Mutations in an antibody Fv directed at a bacterial cupin domain

The antibody covers a patch of a bacterial cupin domain-containing protein made up of its N-terminal segment, a stretch running from a strand into a loop, neighbouring strands and loops, and residues near the C-terminus. All structures and binding outcomes described here are computed, not measured.

Target sequence: MQDSFIKLTDFDKSAIYLTDYSGFSEWERHPAGDELVHVIEGETTLVLLNDGIESKNKLLSGEFLVVPQGVWHRFESPKGLKVLTITPPPTEHSIIKPG

Starting Fv: VH: QVQLVQSGAEVKKPGSSVKVSCKASGGLLSGQAIGWVRQAPGQGLEWVGSVLLSSGTANYARKFQGRVTITADKSSNIAYMELTSLRFEDTAVYYCARVLQLFRPGSSSSIPLGLDVWGQGTTVTVSS VL: QSALTQPPSASGSPGQSVTISCTGTYNDVGGLDFVSWYQQHAGKVPKLMIFEDSRRPSGVPDRFSGSKSGNTASLTVSGLQAEDEADYYCSSVGSNRKTLVFGGGTKLTVL

In silico complex, binder last:
Amino acid sequence: MQDSFIKLTDFDKSAIYLTDYSGFSEWERHPAGDELVHVIEGETTLVLLNDGIESKNKLLSGEFLVVPQGVWHRFESPKGLKVLTITPPPTEHSIIKPG
Amino acid sequence: QVQLVQSGAEVKKPGSSVKVSCKASGGLLSGQAIGWVRQAPGQGLEWVGSVLLSSGTANYARKFQGRVTITADKSSNIAYMELTSLRFEDTAVYYCARVLQLFRPGSSSSIPLGLDVWGQGTTVTVSS
Amino acid sequence: QSALTQPPSASGSPGQSVTISCTGTYNDVGGLDFVSWYQQHAGKVPKLMIFEDSRRPSGVPDRFSGSKSGNTASLTVSGLQAEDEADYYCSSVGSNRKTLVFGGGTKLTVL
């Protein structure tokens, strides 16, 4: 269980979230639009799948990345992460790496 | 870096209880889970259970259900494992370890992926 | 508590490859789940070598590799070195996905 998951506000057709992570997220994708991922504290390796191939993107405090619409991704943050996201609903989840 | 330091060795009589502590320090400890593994002399590793430091939610291996209580003090980042009604076969080294969690944002559940940081172990000897 | 079977021992010569198996002994749907592997030298604490079936934590040499097929997971140690002599344990997530289960361990000897 993460320490917090807070919807801060609506933003156009998305919502802004602030979330504490420690560990590894399930795979997620957002079929309705792009997602902004902005690391506030700690670090993450944000793993994106492009045609089944992993692209690992290390993000440190203050850095951000845009996850393109429909792209499966995963946070790998064993050292801890506080992250701000702008996320369009809905979110699809997968425990196993999508195929 | 996260480090785990355990309380010292214990000698106990059958029928008594033991409480082992595990202090986590270093790094961001928010959302961490601590697991407990034991190893009897000359034997393999055996899962006891785990606790989330933030919520105190615990899970126990079926073998220990009813005899073990695993707790956490969030303010001090100490996890505890208490084992009651001790038997000679409970003689073992008891390790705490950080559990790598797989989670879904907004969910209360997580899946343990492995144990990446280990305490030094606490020897518990049950002897009459 | 172990539903995982490992050979009690394995051996190889320096420079060779050795594979240690880990097989689920109960017929659960999906077989092994989220396999991890631990190395334990005599008198030392265990060390995580592989998690999530095949991932290496930072600092683990790439000559350690994990794989899984059906109900059997494998740890392969290539380029065998004297310091690889240790006990190796596999672990899988229990059926409720909240607990871990360990195999009985394999003593790897480097000849």

Numbering is sequential along each chain, not by an antibody scheme. Binder residues are marked VH or VL, and unmarked residues belong to the target. Each design is made from the running best and compared with it.

The first design carries VH G31T in CDR-H1, where the glycine only grazes M1, D3 and S22. It comes out ahead in the prediction and becomes the running best. The threonine lies against D20 and Y21 and hydrogen-bonds to the S22 backbone, which apparently outweighs the loss of the hydrogen bonds from VH S30 and VH S54 to D3.

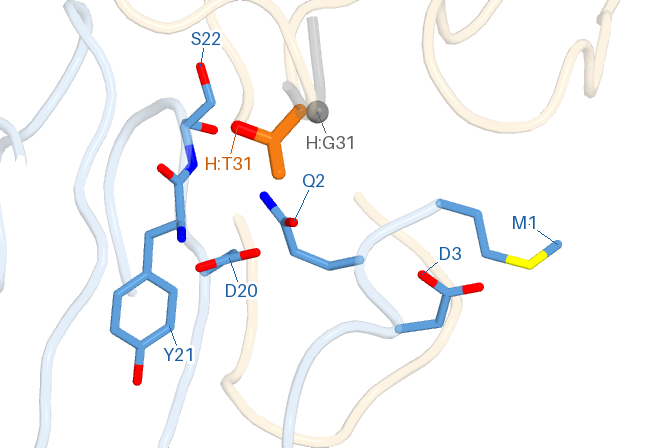
VH G31T beside M1, D3, D20, Y21 and S22, with the old side chain gray, the new one orange and target residues blue. These views use one predicted model apiece and draw its polar contacts as dashes; only those that persist from model to model count as bonds in the text.

The next design combines VH A33V, VH L52T and VH L102Q. The alanine has no stable contact, VH L52 rests on M1, and VH L102 in CDR-H3 rests on F24 and E26. It ranks higher, and all three mutations are kept. The valine and threonine make only marginal contacts, while the glutamine packs against E26 and I95 and hydrogen-bonds to the I95 backbone. An amide plausibly suits this partly polar spot, though no mutation can be credited individually.

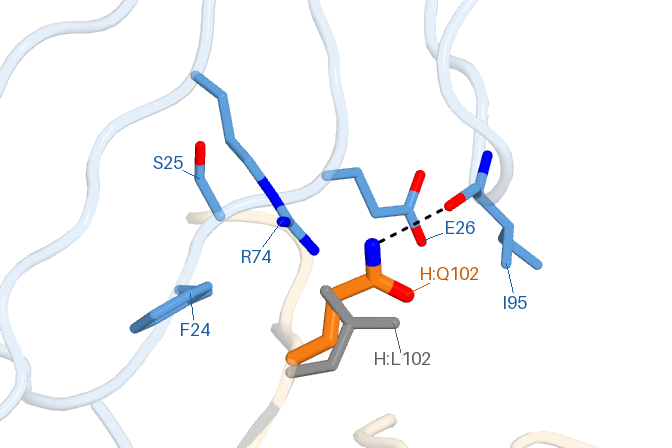
VH L102Q with F24, E26 and I95.

VL F34V replaces a CDR-L1 ring that lies against I95. Computed binding goes down sharply. Valine makes no lasting contact, and VH Q102 also loses its hold on I95, suggesting that the ring both covers this hydrophobic residue and steadies the neighbouring contact.

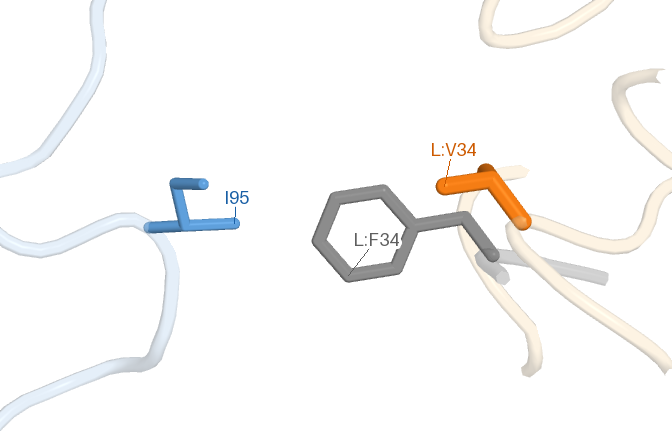
VL F34V with I95.

VH S30I, VH R104L and VH L113R are tried together. The serine brushes D20, the arginine forms a salt bridge with E26 and packs on H93, and the leucine contacts F24. The design ranks far lower, with no reliable pose. Removing a charge pair and placing a charge in a hydrophobic contact could each be costly, but their effects cannot be separated.

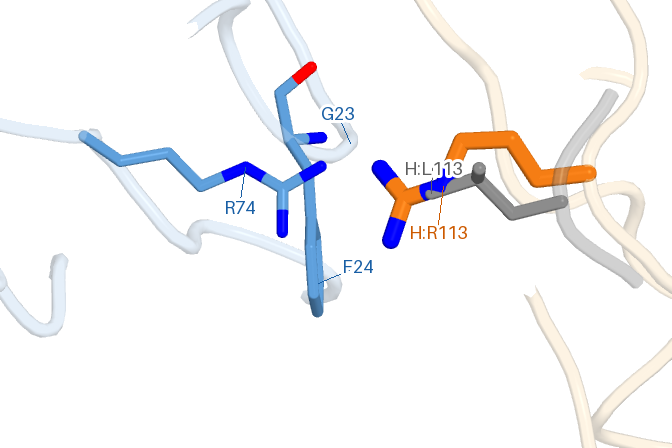
VH L113R, laid onto the earlier design's pose, with G23, F24 and R74.

Another design pairs VH F103Y with VH R104N. The phenylalanine lies along Y21, G23, F24 and S25 and forms backbone hydrogen bonds with F24 and E26, while the arginine meets E26 and H93. The pair comes out behind in the prediction. The backbone bonds survive, but tyrosine packs only on Y21, and the short, neutral asparagine gives up both the salt bridge and H93. Either loss may be responsible.

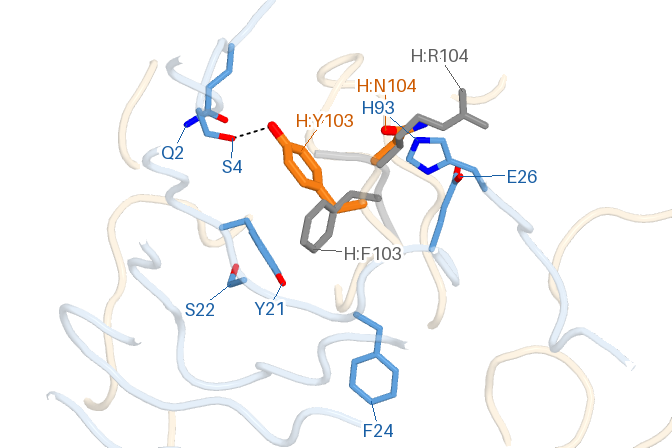
VH F103Y and VH R104N with Y21, F24, E26 and H93.

VH T31G restores the original glycine in place of the threonine that contacts D20, Y21 and S22, and VH P105F replaces a proline that packs only on F5. Computed binding goes up, making this the running best. The new ring sits among F5, T19, Y21, S25, E28 and F75, and the glycine backbone hydrogen-bonds to M1 and D3. Filling this partly aromatic pocket is the likelier source of the gain, since threonine previously outranked glycine, although the mutations are not tested separately here.

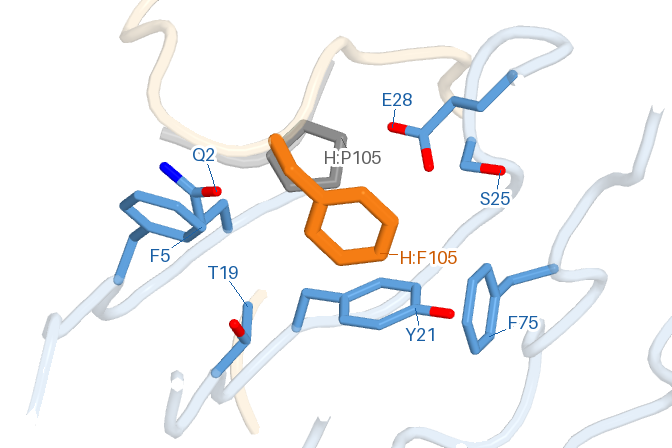
VH P105F with F5, T19, Y21, S25, E28 and F75.

The following design carries VH F105P, VH G106D and VL V93P. The phenylalanine occupies that pocket, the glycine backbone hydrogen-bonds to Q2, and the valine has no stable target contact. It falls far behind in the prediction. Proline again reaches only F5, the other new residues make no steady contact, and VH R104 leaves H93. This fits a need for the ring, but the other mutations may contribute.

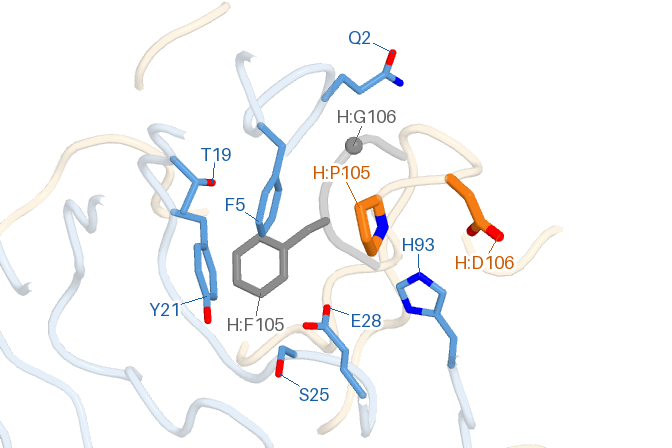
VH F105P and VH G106D with Q2, F5, Y21 and H93.

VH F103W enlarges the ring that now contacts Q2, Y21, G23 and F24. The design ranks lower. Tryptophan keeps the backbone bonds, packs on M1, Q2 and Y21 and hydrogen-bonds to the S22 backbone, but no longer packs on G23 or F24, and VH Q32 loses its bond to S22. Phenylalanine seems to fit this stretch better.

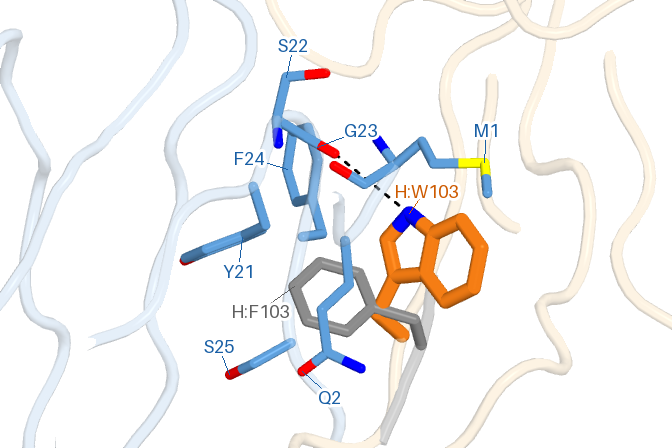
VH F103W with M1, Q2, Y21, S22, G23 and F24.

VL G94A changes a CDR-L3 glycine with no steady target contact. Computed binding is essentially unchanged, and the mutation is not kept. Alanine also stays clear of the target, and a new contact between VH S110 and M1 brings no evident benefit.

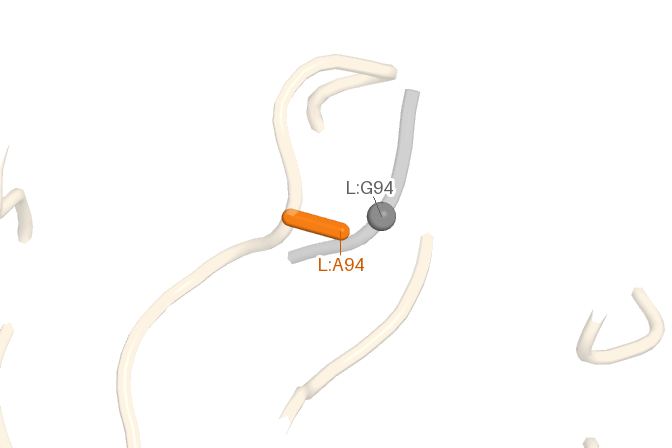
VL G94A, with no target residue close enough to be drawn.

VH G31K, VH S54V and VH L113Y are introduced together. The glycine backbone bonds to M1 and D3, the serine hydrogen-bonds to D3, and the leucine rests on F24. The design comes out far behind in the prediction and has no dependable pose. Valine cannot supply the serine's hydrogen bond, and the larger lysine and tyrosine may crowd their sites, but the cause is unresolved.

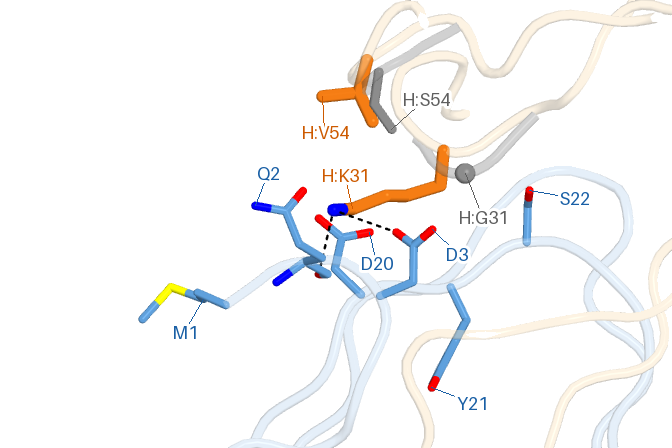
VH G31K and VH S54V with M1, D3 and S22.

VL F51L alters a framework residue that lies against F24. Computed binding goes down steeply. Leucine still touches F24, but the pose shifts, VH L100 loses F24, and VH L28 and VH S30 lose backbone bonds to K79 and S22. The aromatic ring probably helps set the orientation of the whole Fv.

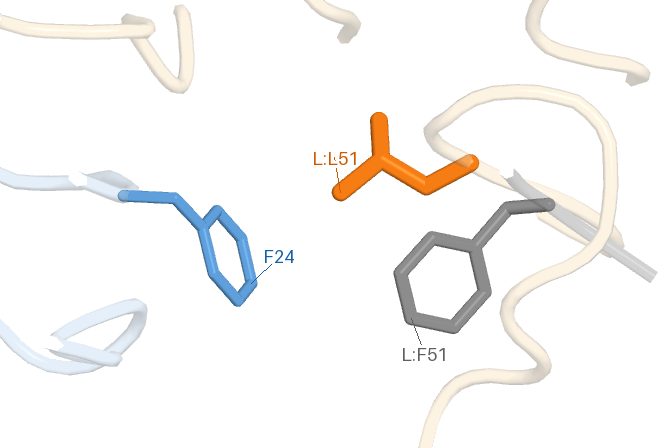
VL F51L with F24.

The next design carries VH G31A, VH F103Y and VH S108R. The glycine bonds to M1 and D3, the phenylalanine lies along the stretch from Y21 to F24, and the serine skims M1. It ranks much lower. Alanine packs on Y21 and S22 without the glycine's bonds, tyrosine packs broadly and hydrogen-bonds to Y21, and arginine meets Q2. Backbone bonds from VH L28 and VH S30 disappear, so disturbance of CDR-H1 may outweigh the added contacts.

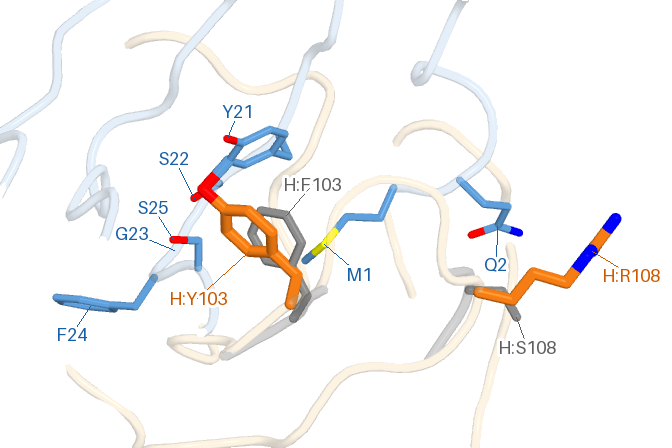
VH F103Y and VH S108R with M1, Q2, Y21, S22 and F24.

VH L113V shortens the side chain resting on F24. This design falls well behind in the prediction, by a large margin, and no trustworthy pose emerges. Valine is still hydrophobic, so leucine's reach and shape probably matter as well as its chemistry.

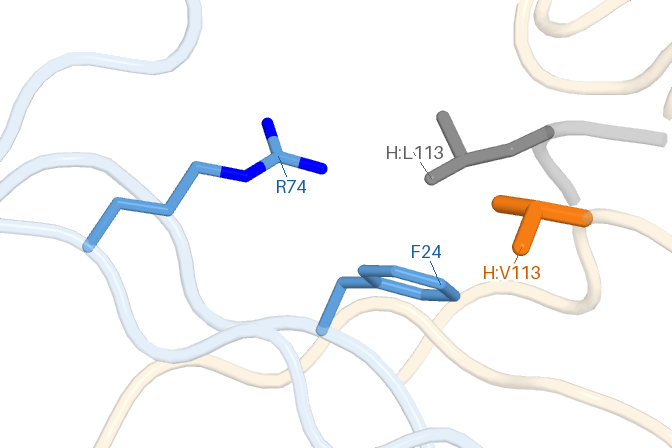
VH L113V with F24 and R74.

VH R104Y replaces the arginine that pairs with E26 and packs on H93. Computed binding goes down markedly, by a wide margin. Tyrosine packs on E26, E28 and H93 but forms no salt bridge, and VH L100 loses P78. Packing appears to be a poor substitute for positive charge beside these glutamates.

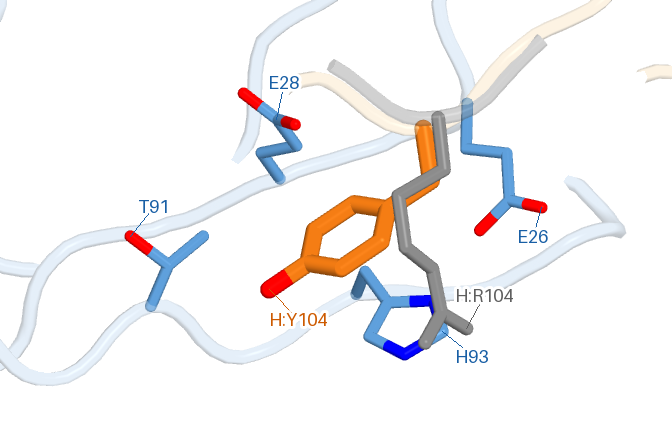
VH R104Y with E26, E28 and H93.

VH L28T, VH L100T and VL F51I are combined. VH L28 packs on E41, G80 and L81 and bonds to the K79 backbone, VH L100 contacts F24 and P78, and VL F51 contacts F24. The design ranks far lower, and its pose is uncertain. All three mutations shrink hydrophobic side chains. Given the result for VL F51L, losing that ring could be enough, so little can be concluded about the leucines.

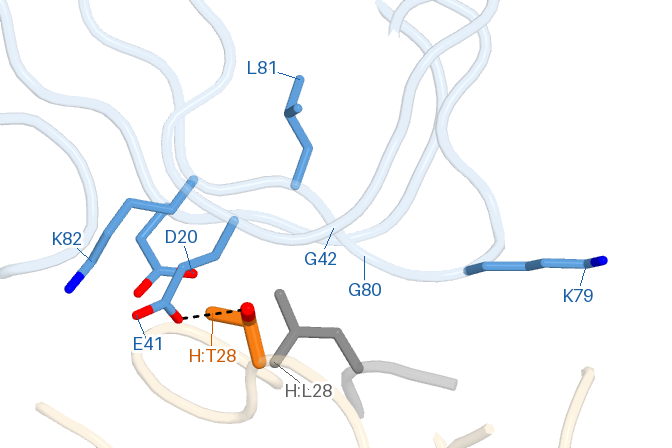
VH L28T with E41, K79, G80 and L81.

VH F103S is paired with VL R55K. The ring packs on Q2, Y21, G23 and F24, and the CDR-L2 arginine forms a salt bridge with E76 near the like-charged K56 and R74. The design comes out behind in the prediction. Lysine reproduces the arginine's interactions. Serine keeps the backbone bonds and hydrogen-bonds to Y21 but lacks the ring's packing, and VH L28 loses E41, K79 and L81. The missing ring is the more likely cause.

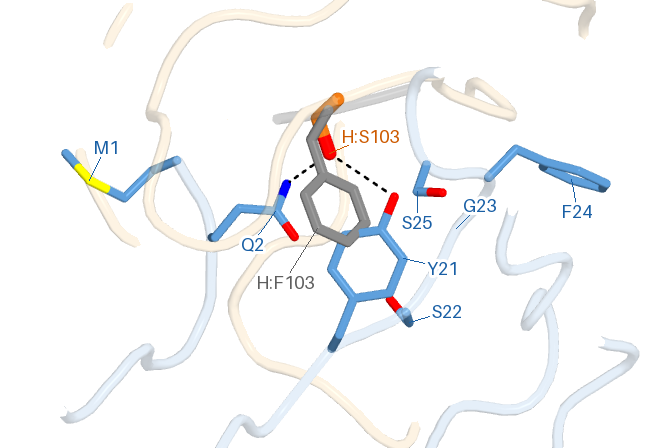
VH F103S with Q2, Y21, G23 and F24.

VH Q101R accompanies VL G30E. The glutamine bonds to F24 through its backbone, and the glycine has no stable contact. The design ranks about level, and neither mutation is kept. Arginine retains the backbone bond and adds a salt bridge with D3 and a hydrogen bond to the S22 backbone, while the glutamate makes no steady contact. These gains may be offset by VH L28 losing K79 and VH L100 losing P78.

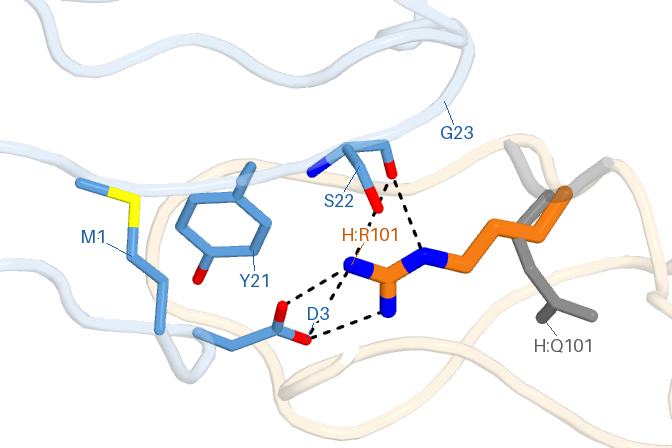
VH Q101R with D3 and S22.

The best design overall carries VH A33V, VH L52T, VH L102Q and VH P105F, with VH position 31 back to glycine. It ranks far higher than the start, and its predicted interface is confident.

Final Fv: VH: QVQLVQSGAEVKKPGSSVKVSCKASGGLLSGQVIGWVRQAPGQGLEWVGSVTLSSGTANYARKFQGRVTITADKSSNIAYMELTSLRFEDTAVYYCARVLQQFRFGSSSSIPLGLDVWGQGTTVTVSS VL: QSALTQPPSASGSPGQSVTISCTGTYNDVGGLDFVSWYQQHAGKVPKLMIFEDSRRPSGVPDRFSGSKSGNTASLTVSGLQAEDEADYYCSSVGSNRKTLVFGGGTKLTVL

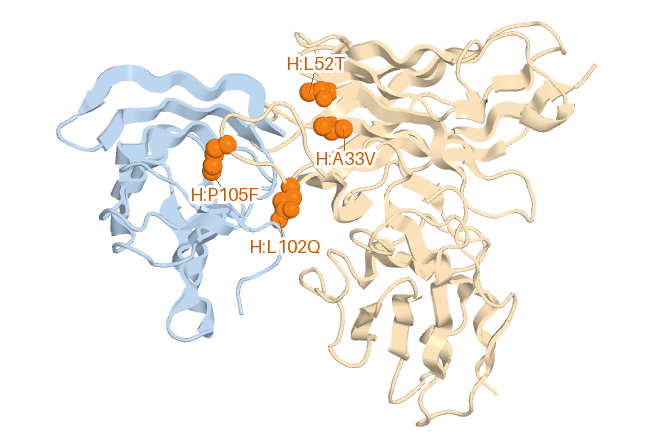
The whole final complex, with the target pale blue, the binder pale orange and side chains that differ from the start as orange spheres.

The predictions favor a binder whose CDR-H3 backbone pairs with F24 and E26 while hydrophobic side chains surround F24, notably phenylalanine at VL 51 and leucine at VH 113, alongside VH L100. They favor phenylalanine at VH 103 along Y21 to F24, arginine at VH 104 against E26, and an aromatic ring at VL 34 over I95. With less certainty, because these arrived with other mutations, they favor phenylalanine at VH 105 in the pocket lined by F5, Y21 and F75, and glutamine at VH 102 for the I95 backbone. They disfavor shrinking the side chains on F24 or I95, removing the charge at VH 104, and enlarging VH 103 to tryptophan. Added contacts bring no predicted gain in the designs where CDR-H1 loses its backbone bond to K79.